Mutations in a minibinder against a ribonuclease P protein component

A valine in a helix of the target, flanked by charged side chains, sat in the middle of the site covered by the starting binder. The target was the ribonuclease P protein component from a Chloroflexota bacterium, and the binder was a helical miniprotein of 63 residues. Every structure described here was a computed model of the two proteins together, and every outcome was a prediction drawn from those models rather than a measurement.

Target sequence: MPAFPTLRRRADFEAVVRSGSVSATRLLVLRARRTEGPTTRIGLATPASLGGAVERNRVRRRMRELVRARHGEMGAGWDLLMIMKPAAAAATYAELGAVLDSALARAGVLGE

Starting binder: NREEKVSDKEIKYALEKEGKELGAKPKEIEKASKKFRKFLRKYKTLSVEQVAFMVLLKVMNEQ

The two are predicted to dock like this:
Amino acid sequence: MPAFPTLRRRADFEAVVRSGSVSATRLLVLRARRTEGPTTRIGLATPASLGGAVERNRVRRRMRELVRARHGEMGAGWDLLMIMKPAAAAATYAELGAVLDSALARAGVLGE
Amino acid sequence: NREEKVSDKEIKYALEKEGKELGAKPKEIEKASKKFRKFLRKYKTLSVEQVAFMVLLKVMNEQ
Repeated sequence: MPAFPTLRRRADFEAVVRSGSVSATRLLVLRARRTEGPTTRIGLATPASLGGAVERNRVRRRMRELVRARHGEMGAGWDLLMIMKPAAAAATYAELGAVLDSALARAGVLGE
Repeated sequence: NREEKVSDKEIKYALEKEGKELGAKPKEIEKASKKFRKFLRKYKTLSVEQVAFMVLLKVMNEQ
């Protein structure tokens, strides 16, 4: 099954933090930077404040699936950094999806 | 050397501002303040506010 490209290099993290837009929501913060790259790359952080390893892994898995479902619509030319907030551990899958869509729309990654 | 020029008040303000956005706990803000000047030296192209984000992300991800 295809996976989406990930944001891995320190310099790329720095560039997103330096020049990316910030879209904060109840459940996550999204930083989004336009690039000249052939794909959209995503970094996902699940801080320890979410809970123990089981809780963090669950949130990570759900967010990866939600991102994967939307990745094709994002097209090319984005570096995205997503930081999950503590409230995400108690959120439903539907709530996580809605918040992700709202953040992506506000950042201009997805239309509308 | 900007790490020498940035006051403890500026560091605290930046960390509290970014910490509020990220949902950081007071203990995490305190840990971040202790690491802040190390991160300023490491991330020379980032603003004080952006360094606050980086150090908080590191501290909040520790466990």

That valine was target Val17, and its helical neighbors included Arg10, Phe13, Glu14 and Arg18. The site continued across strands bearing Val22, Ala24, Val29, Arg31, Leu81 and Ile83, and took in Lys85, Pro86 and the stretch from Thr46 to Ser49. Each variant was compared with the template, meaning the best design up to that point, and its mutation was carried forward only if it ranked higher.

Y43E, in the loop after the binder's second helix, ranked lower than the starting design. Tyr43 had rested against target Arg10 and Glu14, and with glutamate there the binder could not be placed reliably on the target. The mutation removed an aromatic surface and may have brought a negative charge too near Glu14, although there was no dependable geometry to confirm either explanation.

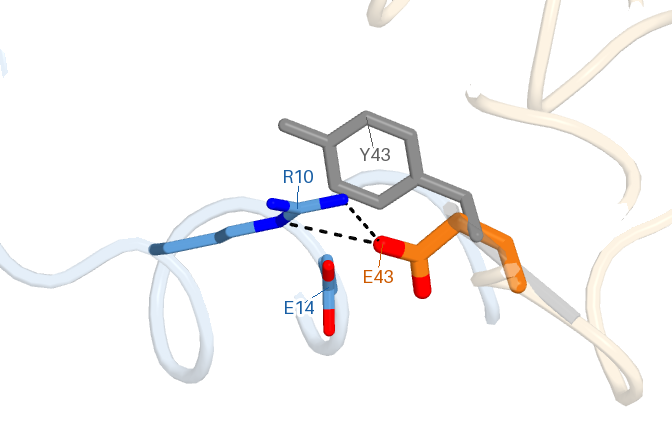
Y43E beside target Arg10 and Glu14, with the old side chain in gray, the new one in orange and the target's residues in blue. These views use one predicted model apiece and draw its polar contacts as dashes; the text counts only contacts that most of the models share.

L46P, further along the same binder loop, was strongly disfavored by the calculation. Leu46 had lain against target Val17 and Arg18, whereas the proline variant gave no trustworthy model of the complex. Proline has less reach than leucine and restricts the backbone, so it may have both uncovered the valine and distorted the loop.

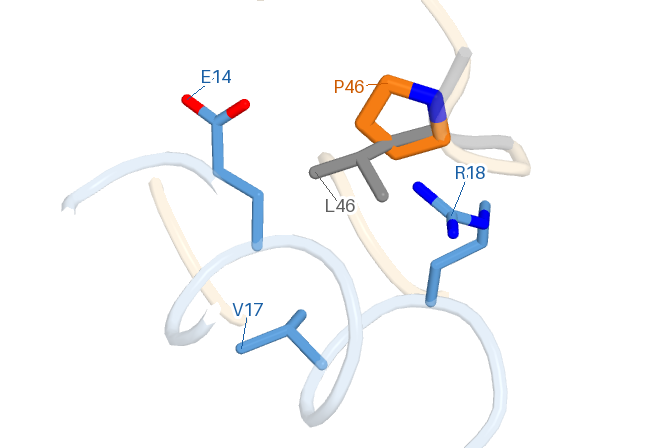
L46P with target Glu14, Val17 and Arg18.

E21M, in the binder's first helix, ranked far higher. Glu21 had engaged the target only through a backbone hydrogen bond with Lys85. Met21 kept that bond and also settled against target Val22, Ala24 and Val29. These small nonpolar strand residues offer little to a carboxylate, and the gain probably came from covering them with a flexible hydrophobic side chain. This variant became the template.

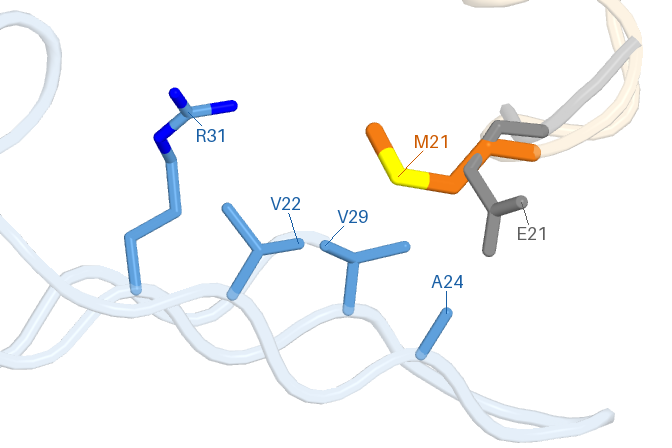
E21M with target Val22, Ala24, Val29 and Arg31.

The calculation favored N61D, near the end of the binder's third helix. Asn61 had only grazed target Thr46, Pro47 and Ala48, while Asp61 sat against Pro47 and formed a hydrogen bond to the backbone of Ala48. Next door, binder Met60 gained a backbone-to-backbone hydrogen bond with target Ser49, along with packing against Ser49 and Pro86. A carboxylate is a good acceptor for a backbone amide, and it may have seated this end of the helix more firmly. The template now carried E21M/N61D.

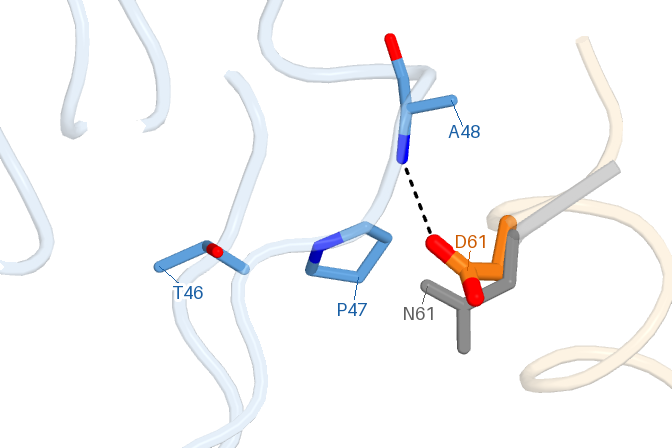
N61D with target Thr46, Pro47 and Ala48.

E28Q, in the binder's second helix, ranked about level with the template and was not kept. Glutamate and glutamine alike made only glancing contact with target Ser49, which suggested that the charge mattered little at this edge of the interface.

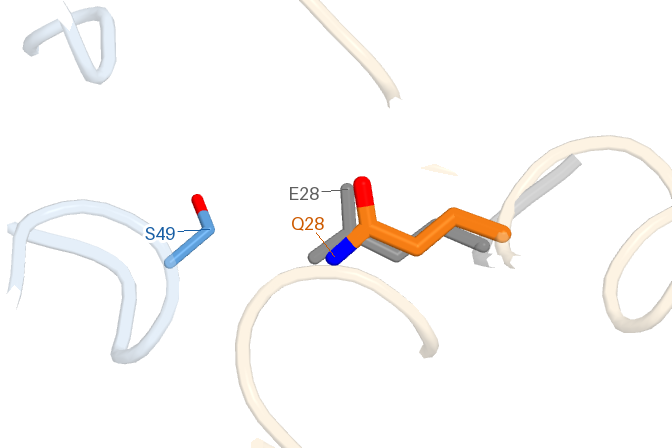
E28Q with target Ser49.

E4D left the ranking essentially unchanged. The position lay in a loop near the binder's amino terminus, where neither residue held a lasting contact with the target. Shortening the side chain while keeping its charge had no evident interaction to disturb, and the template retained Glu4.

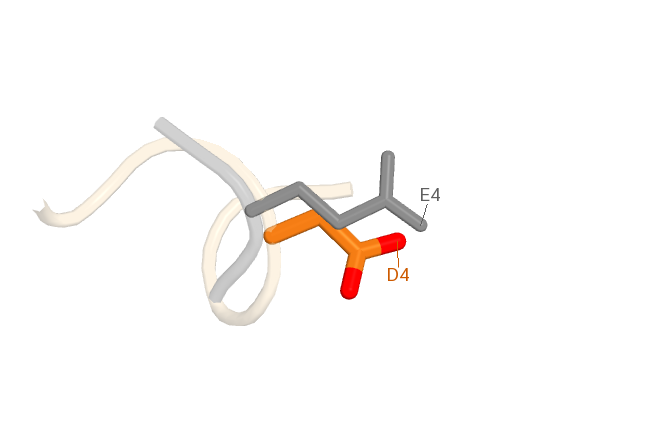
E4D, with no target residue near enough to be drawn.

F53E, in the binder's third helix, ranked far lower. Phe53 had bridged the target's helix and strands, contacting Val17 on the one and Arg31, Leu81 and Ile83 on the other. The glutamate variant yielded no reliable arrangement of the two proteins. Although Arg31 might have offered a partner for the charge, the surroundings were largely hydrophobic, and replacing the ring with a carboxylate probably cost both packing and solvation.

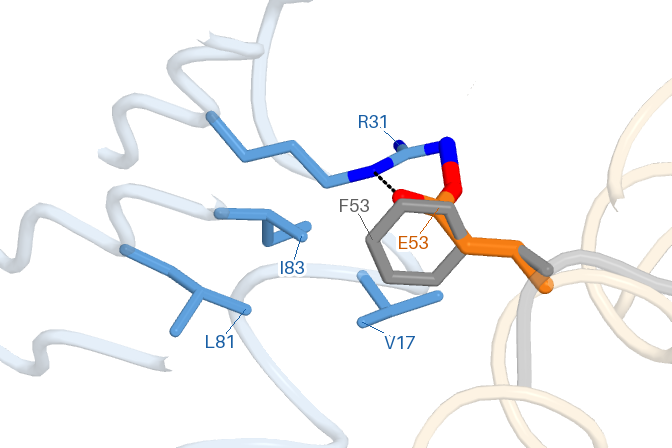
F53E with target Val17, Arg31, Leu81 and Ile83.

Q50G, a turn earlier in that helix, was neither favored nor disfavored. Gln50 had lain against target Val17 and Arg18 and hydrogen bonded to their backbone, while glycine only brushed Val17. The contacts did not explain why this loss was tolerated. One possibility is that the hydrogen bonds were worth little more than those the same groups could make with water. Gln50 stayed in the template.

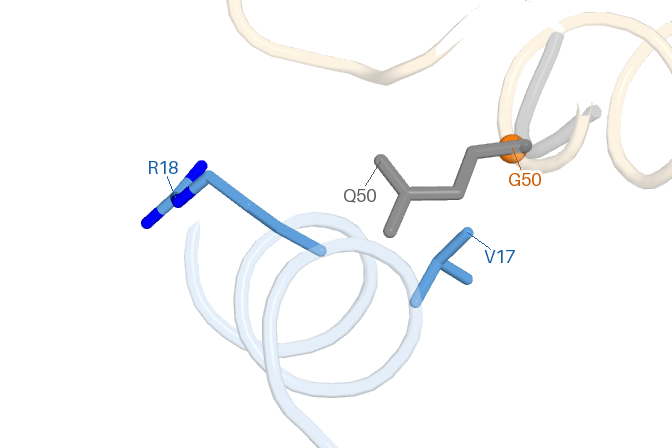
Q50G with target Val17 and Arg18.

The calculation strongly disfavored F53L. Leucine still reached target Val17, Arg31 and Ile83, but it lost the contact that phenylalanine had made with Leu81. Further along the helix, binder Met60 no longer packed against target Ser49 and Pro86, nor binder Asp61 against target Pro47. Hydrophobicity alone was apparently insufficient, and the longer, flat ring may have been needed to fill the space and position the helix.

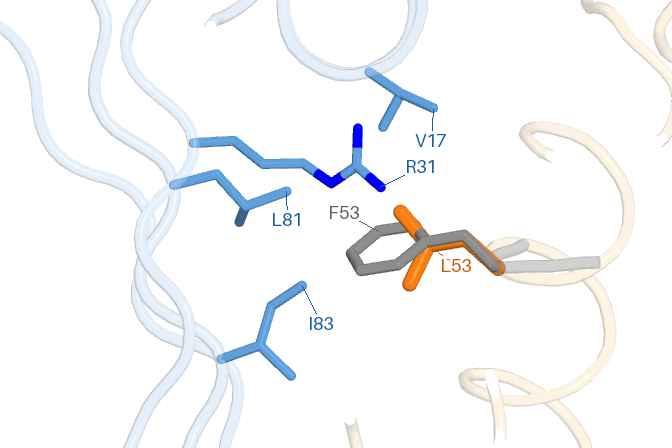
F53L with target Val17, Arg31, Leu81 and Ile83.

With K27S, in the binder's second helix, the design ranked much as before. Neither lysine nor serine made a persistent contact with the target. A hydrogen bond appeared elsewhere, between binder Tyr43 and target Arg10, but it came with no clear advantage, and the mutation was not carried forward.

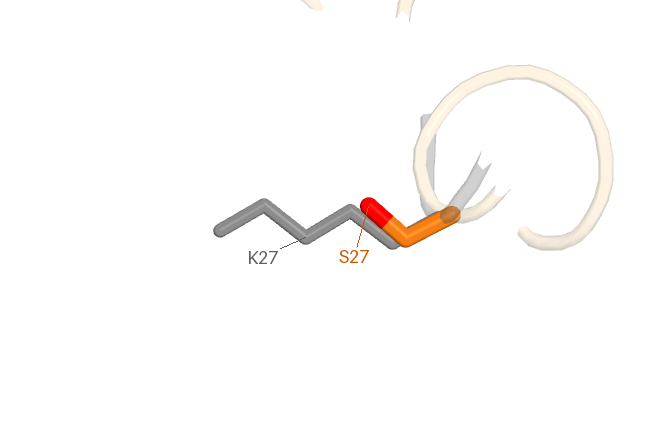
K27S, with no target residue close enough to be shown.

F53H ranked far lower than the template. Histidine preserved the contacts with target Val17, Arg31 and Ile83 and added a hydrogen bond to Arg31, but like leucine it fell short of Leu81. Binder Leu46 also came away from target Val17, and binder Gln50 lost its hydrogen bond to that residue's backbone. The smaller, more polar ring seemed to fit poorly despite its new bond. Together, the glutamate, leucine and histidine variants suggested that this position needed both the size and the nonpolar face of phenylalanine.

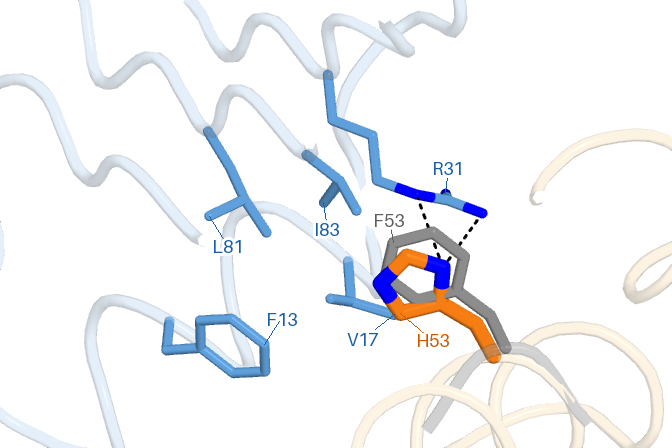
F53H with target Phe13, Val17, Arg31, Leu81 and Ile83.

L46I was heavily disfavored by the calculation. Where the binder's leucine had contacted target Val17 and Arg18, isoleucine contacted Glu14 and Arg18, exchanging a hydrophobic partner for a charged one. The two side chains are the same size, but isoleucine branches closer to the backbone. As with proline, the likely problem was a shape that could not extend from this loop to cover Val17.

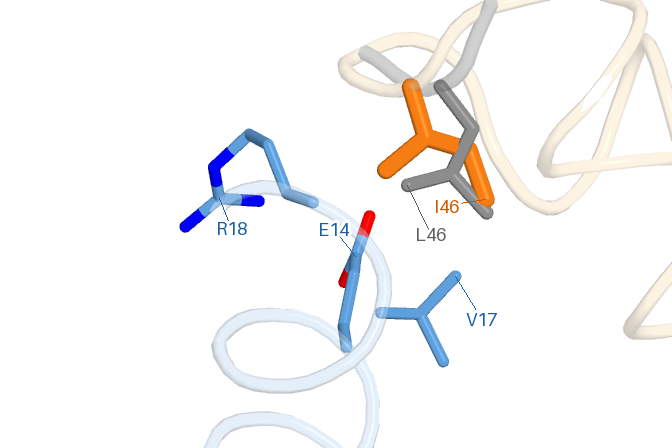
L46I with target Glu14, Val17 and Arg18.

M60N, in the binder's third helix, ranked far lower. Met60 had lain against target Ser49 and Pro86 while its backbone hydrogen bonded to that of Ala48 and Ser49. Asn60 kept the backbone-to-backbone bond with Ala48, made further hydrogen bonds to the backbone of Ala48 and Ser49, and shifted its packing to Pro47. Binder Asp61 meanwhile lost its hold on both Pro47 and Ala48, while binder Thr45 gained a hydrogen bond to target Glu14. The asparagine may have competed with Asp61 for the same stretch of target while giving up the nonpolar contact that methionine supplied.

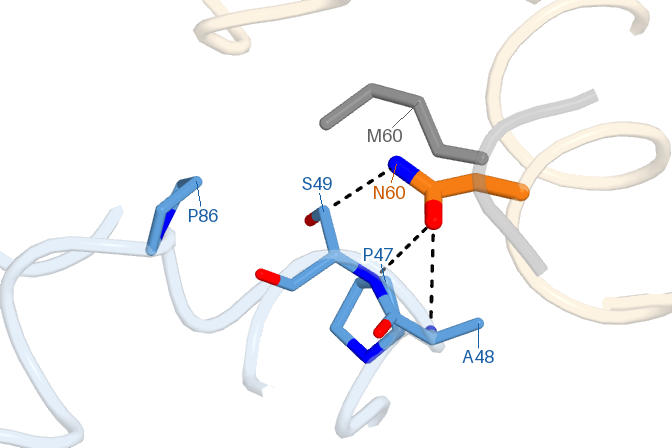
M60N with target Pro47, Ala48, Ser49 and Pro86.

K44P made no appreciable difference to the ranking and was not adopted. The position belonged to the same binder loop as Tyr43 and Leu46, but neither lysine nor proline engaged the target consistently. The loop could therefore accept a proline here, probably because no interface side chain was lost.

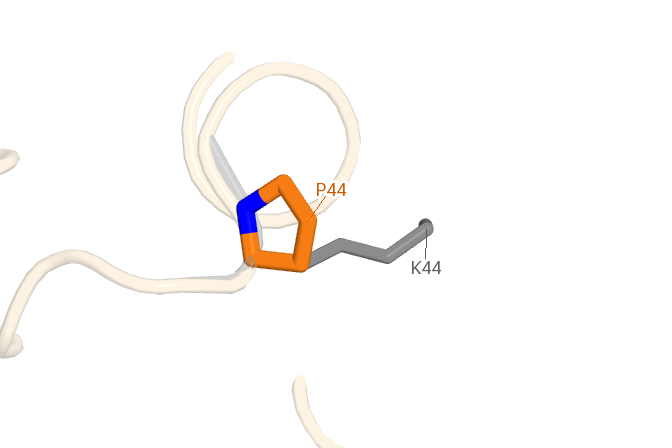
K44P, with no target residue within drawing distance.

M54W, in the binder's third helix, was disfavored. Tryptophan contacted target Phe13 and Val17, just as methionine had in the template, but its neighbors gave ground. Binder Leu46 lost its packing against Val17, binder Gln50 its hydrogen bond to the Val17 backbone, and binder Phe53 its contact with target Leu81. The bulky, rigid indole probably wedged the surfaces apart where the flexible methionine had fitted between them.

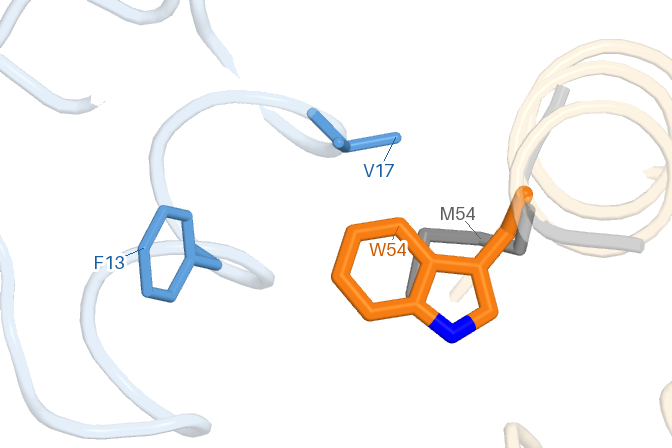
M54W with target Phe13 and Val17.

T45N, in the loop before the binder's third helix, ranked about the same as the template. Thr45 had hydrogen bonded to target Arg18, whereas asparagine only skimmed it. That bond appeared to contribute little, as is common for polar contacts that water can replace, and the template kept its threonine.

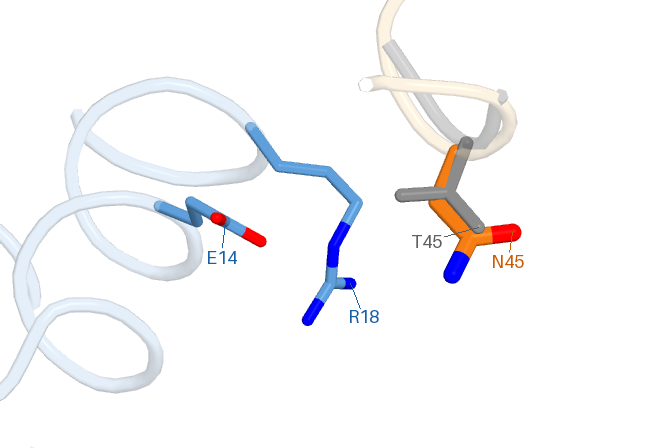
T45N with target Glu14 and Arg18.

The best design overall was E21M/N61D, which ranked far higher than the starting binder and had a confidently predicted interface. Its model also showed a salt bridge between binder Glu18 and target Arg31, and it placed binder Lys42 near the like charge of target Arg10. Neither of those binder positions was varied.

Final binder: NREEKVSDKEIKYALEKEGKMLGAKPKEIEKASKKFRKFLRKYKTLSVEQVAFMVLLKVMDEQ

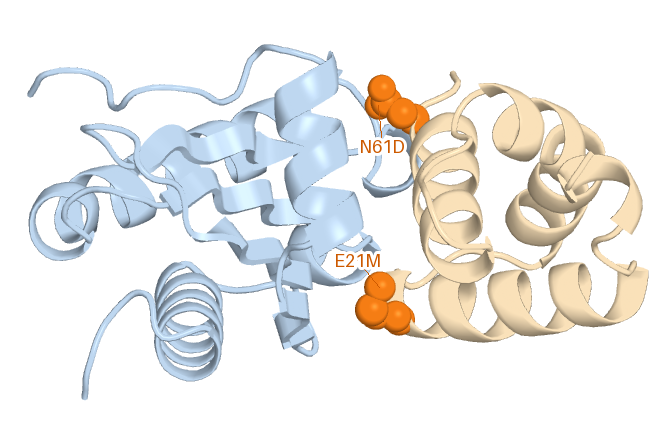
The whole final complex, with the target in pale blue, the binder in pale orange and the side chains changed by E21M/N61D as orange spheres.

Against this target, the predictions favored closely fitted hydrophobic side chains around Val17 and across the neighboring strands. On the binder, that meant phenylalanine at position 53 to span from target Val17 to Leu81, leucine at 46 to cover Val17, and a flexible nonpolar residue such as methionine at 21 to cover target Val22, Ala24 and Val29. At the end of the third helix, they favored methionine at 60 against target Ser49 and Pro86, together with aspartate at 61 bonded to the backbone of target Ala48. Tyrosine was preferred to glutamate at binder position 43, and methionine to tryptophan at 54.

The calculations argued against smaller or more polar residues at 53, proline or early branching at 46, and asparagine in place of methionine at 60. New hydrogen bonds did not make up for lost packing at 53 or 60. By contrast, the polar contacts of binder Thr45 and Gln50 could each be given up with little change in predicted binding, and positions 4, 27, 28 and 44 tolerated the substitutions tried without gaining from them.